Designing a minibinder against ALG13

A phenylalanine ends the target chain studied here, offering a binder both an aromatic ring to lean on and backbone atoms for hydrogen bonding. The target was ALG13, a subunit of UDP-N-acetylglucosamine transferase, and the binder was a helical miniprotein of 91 residues. All structures and outcomes described here were computed, and none was tested in the laboratory.

Target sequence: MSEKTVFVTVGTTSFDNLIKTVTSDSVIKELRSRNYTKILLQIGSGETEPRANSMIAIDYFRYKSSLTDAINRSHLIISHAGAGTILECLEASKPLIVVVNEQLMNNHQTELARQFHVDGYLVYCNPETLASSIRTFDPSERKSYTRGDPAKFINFVNTIMNYEF

Starting binder: DLLAVLARAFRRGIRELGVGPRVERIVDRIFDEVAREAGDDLLRQAALLFQGFQEAFASFSPRERREFRALLRHVKRDPDFARDMEEAARQ

A model of the two together, with the target as the first chain:
Amino acid sequence: MSEKTVFVTVGTTSFDNLIKTVTSDSVIKELRSRNYTKILLQIGSGETEPRANSMIAIDYFRYKSSLTDAINRSHLIISHAGAGTILECLEASKPLIVVVNEQLMNNHQTELARQFHVDGYLVYCNPETLASSIRTFDPSERKSYTRGDPAKFINFVNTIMNYEF
Amino acid sequence: DLLAVLARAFRRGIRELGVGPRVERIVDRIFDEVAREAGDDLLRQAALLFQGFQEAFASFSPRERREFRALLRHVKRDPDFARDMEEAARQ
Repeated sequence: MSEKTVFVTVGTTSFDNLIKTVTSDSVIKELRSRNYTKILLQIGSGETEPRANSMIAIDYFRYKSSLTDAINRSHLIISHAGAGTILECLEASKPLIVVVNEQLMNNHQTELARQFHVDGYLVYCNPETLASSIRTFDPSERKSYTRGDPAKFINFVNTIMNYEF
Repeated sequence: DLLAVLARAFRRGIRELGVGPRVERIVDRIFDEVAREAGDDLLRQAALLFQGFQEAFASFSPRERREFRALLRHVKRDPDFARDMEEAARQ
């Protein structure tokens, strides 16, 4: 049985609800049903330290100078809506679920994540739908990252121009 | 070059609206850094640009935020930008 790792990251920020949700029994059950054997978490500045679990290996850290190793060793990434993390995952050709933080009032990060989702690069959800997204997610059907596609760039520029800063 | 078209539209808007020097410097820096780091990868360019704008906006004063919002609206409505983007995309 080979190791199959999910990397969960909130970057250097806090997203305690994501950390709590991803280590809940319901999400761990879905990860185990897809044969994931390990969760590696970057918890950033959050207060929630994950507990050990008998069904899946859980390890965590707060900060590293680079996430490249964690991303490259992982088979699925579950991330906050950070554009830098999204970019790294797409470059590494990793399956990606982005979880938006609804507790950030007027958080418009969802428009970028939604556009990536509409274009077929990632799955977008919130903490309440994460278990369902894991259950239905097909990592083999994600769209390949296409360099030099003008239509993709124009769609992103439109997203930026319509984003409510 | 689609990134260059967008950068030109922002520089035009900065000039026409009289945007303050800090917003101008930061916007110019973002475009320069995106070009350097993303090369010709259009998706990477767009993602880095959005990240740069989000980070810059968070650091802006209320006056600078109003300037940046006005700049975005100005570029969005710029008919030269719309034409130039369409033309560049055909290549």

That terminal residue, Phe165, belonged to a hydrophobic target surface that also included Phe153, Phe156, Val157, Ile160 and Met161. The binder covered it with helix 3, supported by helices 1, 4 and 5. Elsewhere, binder Asp40 and Asp41 formed salt bridges with target Arg147, and binder Arg44 paired with target Glu91. Each variant was made from the parent sequence, meaning the best design at that point, and compared with it.

The first variant, D40T/Q45W, was predicted to bind worse. Binder Asp40, in the loop before helix 3, had paired with target Arg147, while Gln45 on helix 3 had only grazed target Phe153. The variant could not be placed on the target with confidence. Either the lost charge or the added bulk could have been responsible.

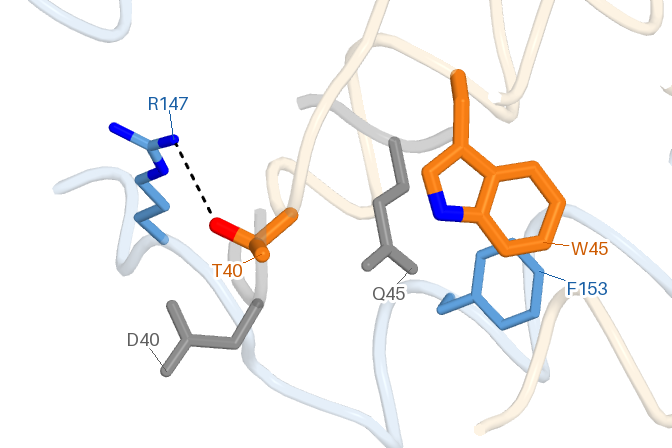
D40T/Q45W beside target Arg147 and Phe153, with old side chains in gray, new ones in orange and target residues in blue. In every panel, a dashed line is a polar contact in that particular model; the description keeps to bonds found in a majority of the models.

With L2I, the modelled interaction got weaker. Leu2, on binder helix 1, had rested against target Pro150 and Phe153. Isoleucine is just as large but branches closer to the backbone, which may have suited the helix or the packing less well. No reliable pose emerged to check that idea.

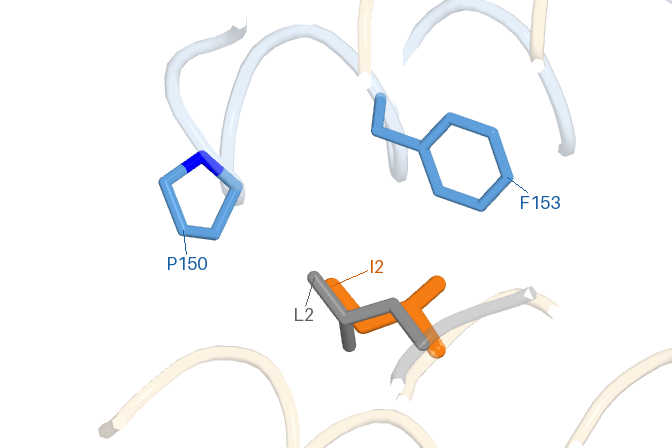
L2I shown with target Pro150 and Phe153.

Predicted affinity also fell with L6W. Binder Leu6, a turn further along helix 1, had touched target Val157. The much larger tryptophan may have been hard to accommodate there, although the placement of the variant was too uncertain to show a clash.

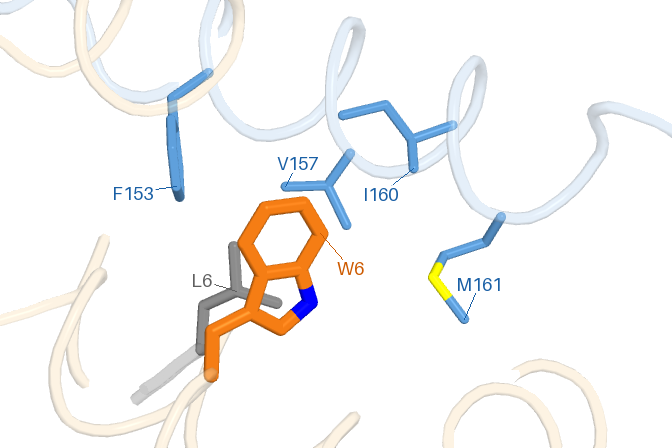
L6W near target Phe153, Val157, Ile160 and Met161.

The L2I/K76F variant was expected to be a weaker binder. Besides repeating the change next to target Pro150 and Phe153, it replaced Lys76 on binder helix 4, which had lain against target Met161 and hydrogen bonded to Asn162. A phenylalanine side chain cannot form that bond. However, there was no dependable pose, and L2I was unfavorable alone, so the contribution of K76F stayed unclear.

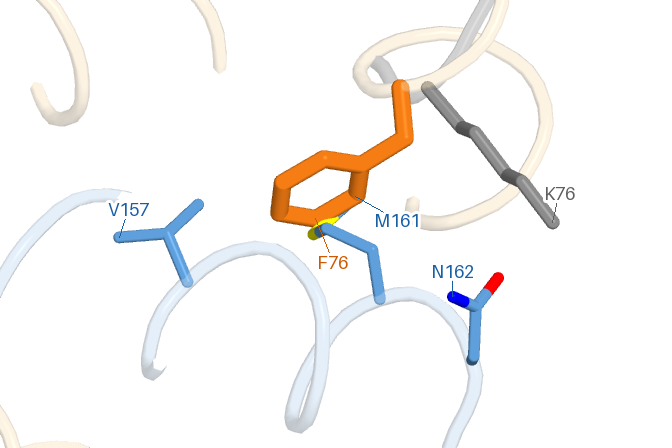
K76F with target Val157, Met161 and Asn162, the variant overlaid on the pose of the earlier design.

The modelled interface deteriorated with F50L/F57L. Both rings projected from binder helix 3, Phe50 toward target Ile160, Tyr163 and Phe165, and Phe57 toward Phe165. The new contacts could not be assigned. Leucine keeps the hydrophobic character but offers less surface, so one or both positions may have been underfilled.

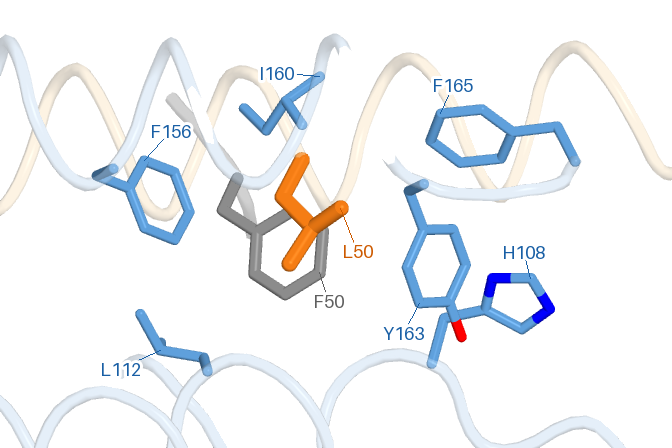
F50L among target His108, Leu112, Phe156, Ile160, Tyr163 and Phe165.

On its own, K76L lowered predicted affinity. Leucine might seem a natural partner for target Met161, but it lacks the amino group with which binder Lys76 had reached target Asn162. That polar contact may have mattered, though this variant also gave no trustworthy arrangement. The starting design remained the parent sequence.

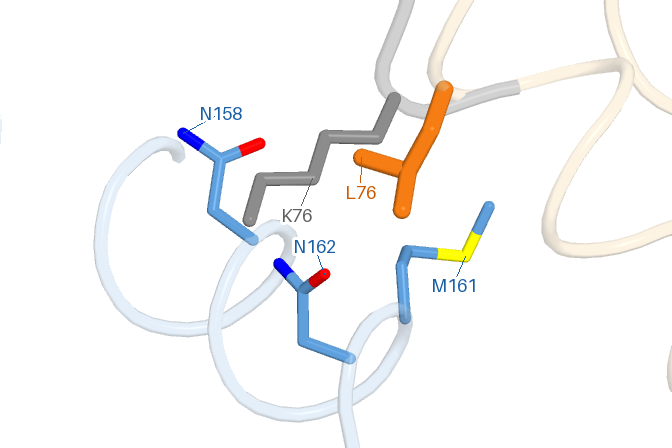
K76L alongside target Asn158, Met161 and Asn162.

With Q54I, the modelled interaction got far stronger. Gln54, on binder helix 3, had only brushed target Gln109, Tyr163 and Phe165, whereas isoleucine settled against His108 and Glu111. Polar residues have surfaces to pack on too, such as a histidine ring or the carbon stem of a glutamate, and a compact nonpolar side chain probably used them better. Along the same helix, binder Leu42 gained a backbone hydrogen bond with target Arg147, and binder Gln45 and Ala47 met target Phe153 and Phe116, respectively, suggesting that the whole helix sat more snugly. This variant became the parent sequence.

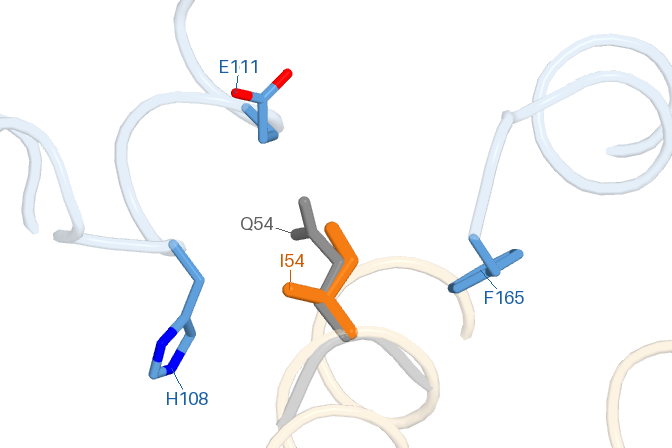
Q54I with target His108, Glu111 and Phe165, the old binder overlaid on the new pose.

In that background, F50L was predicted to bind worse. Binder Phe50 had spanned target Leu112, Phe156, Ile160, Tyr163 and Phe165, but leucine reached only Ile160. Binder Ile54 picked up a contact with target Phe165, while binder Leu42 lost one with target Asp149. The smaller side chain apparently could not bridge the two target helices as the ring had.

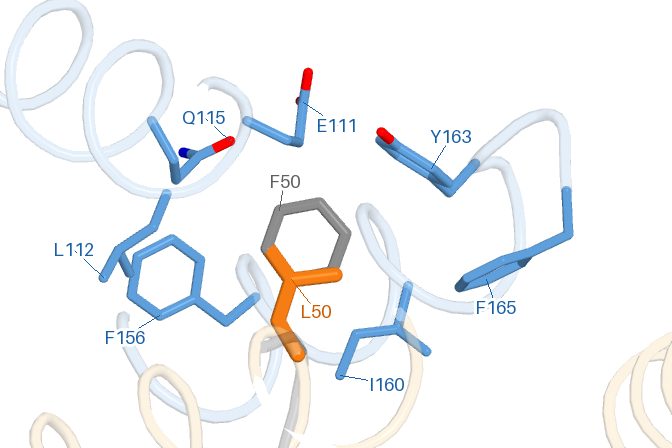
F50L with target Glu111, Leu112, Gln115, Phe156, Ile160, Tyr163 and Phe165.

The mutation R44H weakened the modelled interaction. Arg44, near the start of binder helix 3, had combined packing against target Leu87 with a salt bridge to Glu91 and a backbone hydrogen bond to Tyr145. Histidine kept only the Leu87 contact, and binder Leu42, Gln45 and Leu48 also lost some packing. Being shorter and mostly uncharged, histidine was probably a poor partner for the glutamate.

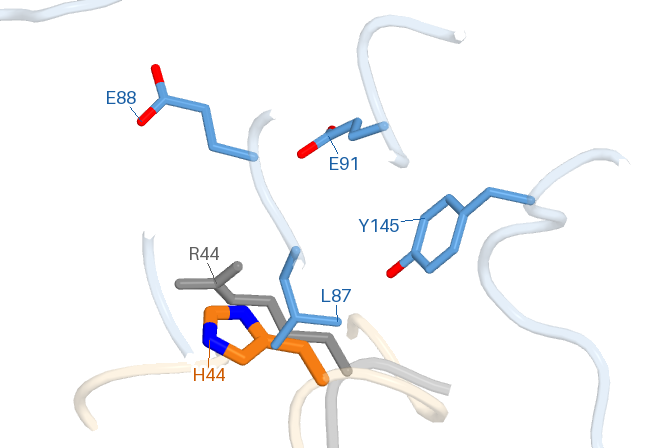
R44H next to target Leu87, Glu88, Glu91 and Tyr145.

Predicted affinity fell with F50W. The tryptophan kept much of the packing of binder Phe50, traded target Phe165 for Glu111 and hydrogen bonded to the backbone of target His108. Nearby, however, binder Ala47 lost target Phe116, and binder Leu48 lost target Leu87. The larger ring may have gained its contacts at the expense of its neighbors. Together with F50L, this suggested that phenylalanine was about the size this position could best use.

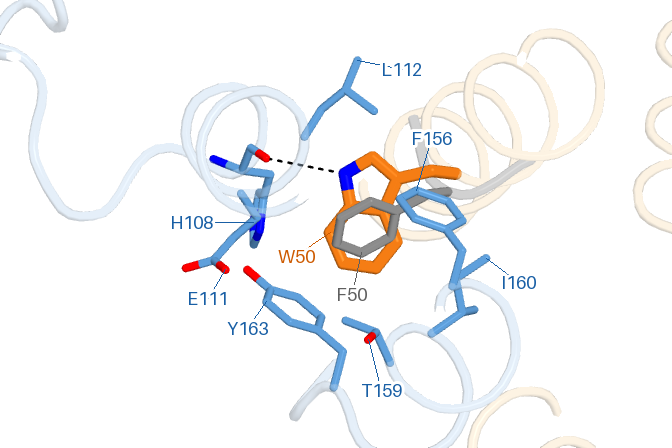
F50W among target His108, Glu111, Leu112, Phe156, Thr159, Ile160 and Tyr163.

Tested alone, D40T was expected to give a weaker binder. The salt bridge from binder Asp40 to target Arg147 disappeared, and threonine found no consistent partner. Binder Leu42 also lost its backbone bond to Arg147 and its contact with target Asp149, and binder Leu43 parted from target Tyr121. The charge pair may therefore have helped position the start of helix 3.

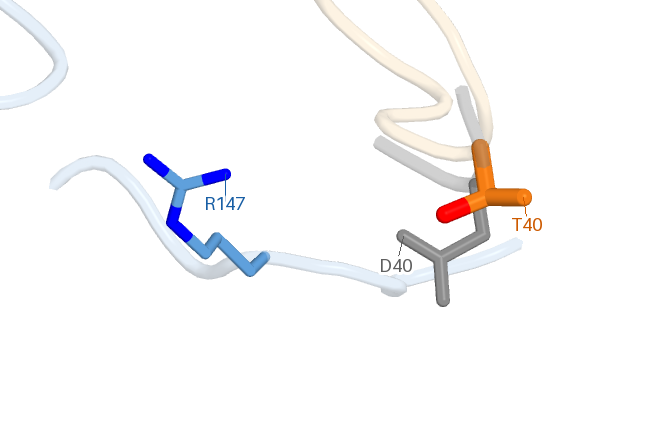
D40T opposite target Arg147.

The F57Y mutation left predicted affinity essentially unchanged. Tyrosine rested on target Phe165 as phenylalanine had, so the extra hydroxyl seemed tolerated. Binder Arg69 switched from hydrogen bonding with the backbone of that residue to packing against it. Binder Leu42 again lost target Asp149, suggesting that this contact alone mattered little. The mutation was not carried forward.

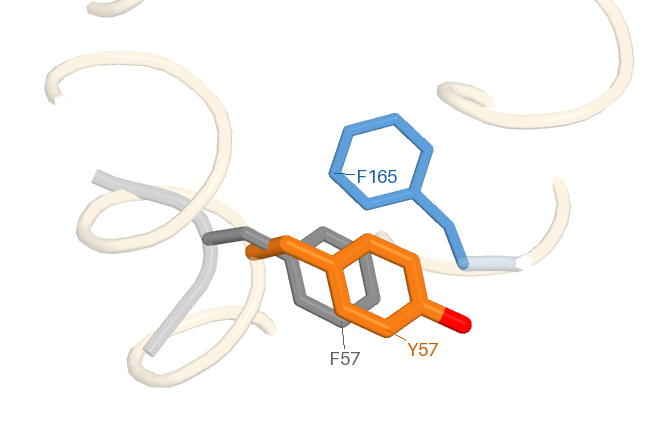
F57Y beside target Phe165.

With A46G/Q51L, the modelled interface improved greatly. Both positions lay on binder helix 3. Ala46 had packed against target Phe153 and Phe156, which glycine scarcely reached. Gln51 had contacted target Ala83, whereas leucine lay against Gln109 and Leu112. Binder Leu3, Leu43 and Phe50 gained target Phe153, Lys152 and Thr159, respectively, while binder Leu42 lost Phe153 and Leu43 lost target Phe116. Leucine plausibly suited the nonpolar Leu112, and glycine may have let the helix settle differently over the aromatic rings, but neither mutation was tested alone. Both joined Q54I in the parent sequence.

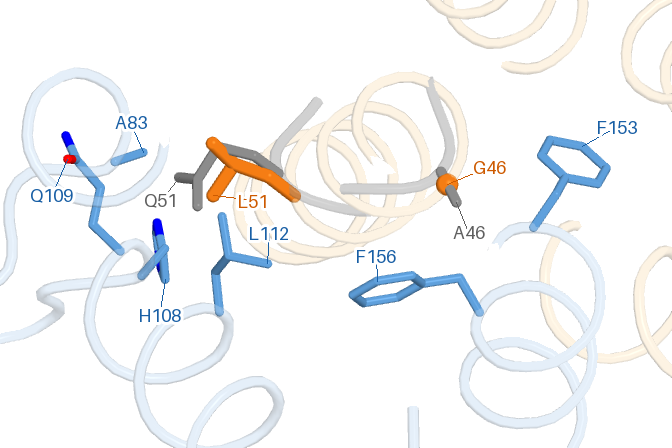
A46G/Q51L with target Ala83, His108, Gln109, Leu112, Phe153 and Phe156.

The L2F/G46R variant was predicted to bind far worse. Binder Leu2 had covered target Pro150 and Phe153, and Gly46 had faced target Phe153 and Phe156. A long, charged arginine would probably fit badly against those rings. With no credible pose for the variant, though, the larger residue at binder position 2 could not be ruled out as a cause.

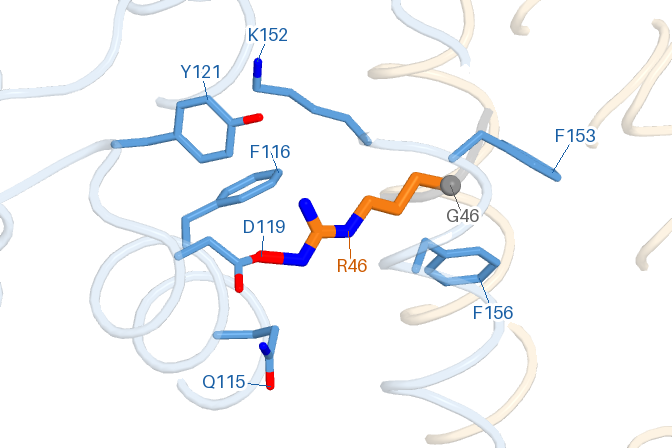
G46R near target Gln115, Phe116, Asp119, Tyr121, Lys152, Phe153 and Phe156.

With R44W, predicted affinity fell sharply. Tryptophan still touched target Leu87 but could not replace the salt bridge to Glu91, and binder Asp41 stopped packing against target Tyr145. New nonpolar contacts from binder Leu42, Leu43 and Ala47 did not compensate. Since histidine and tryptophan both kept Leu87 and lost Glu91, the charge and reach of arginine probably explained its advantage. The parent sequence stayed as it was.

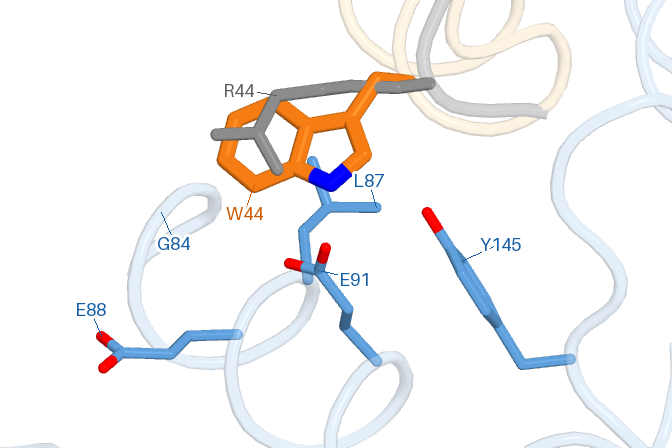
R44W with target Gly84, Leu87, Glu88, Glu91 and Tyr145.

The best design overall carried A46G/Q51L/Q54I. It was predicted to bind far better than the starting design, and its interface was modelled with confidence.

Final binder: DLLAVLARAFRRGIRELGVGPRVERIVDRIFDEVAREAGDDLLRQGALLFLGFIEAFASFSPRERREFRALLRHVKRDPDFARDMEEAARQ

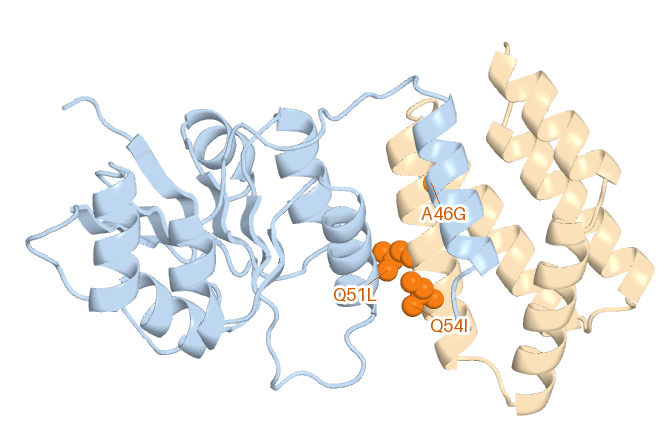
The whole final complex, with the target in pale blue, the binder in pale orange and the side chains that differ from the start as orange spheres.

Against this target, the predictions favored a binder whose helix 3 carried a closely fitted nonpolar face. At its center, position 50 did best as phenylalanine, reaching target Leu112, Phe156, Ile160 and Tyr163. Isoleucine at binder position 54 extended that face to target His108 and Glu111. Leucine at 51, against target Gln109 and Leu112, was favored together with glycine at 46, opposite target Phe153 and Phe156. At binder position 57, either phenylalanine or tyrosine served against target Phe165.

Around that core, the predictions favored complementary charges, with binder Asp40 facing target Arg147 and binder Arg44 facing target Glu91. With less structural evidence, they also favored keeping binder Leu2 and Leu6 on the hydrophobic surface and Lys76 beside target Met161 and Asn162. The changes to avoid were removing those salt bridges, shrinking or enlarging binder Phe50 and, more tentatively, putting bulky side chains at binder positions 6 and 46.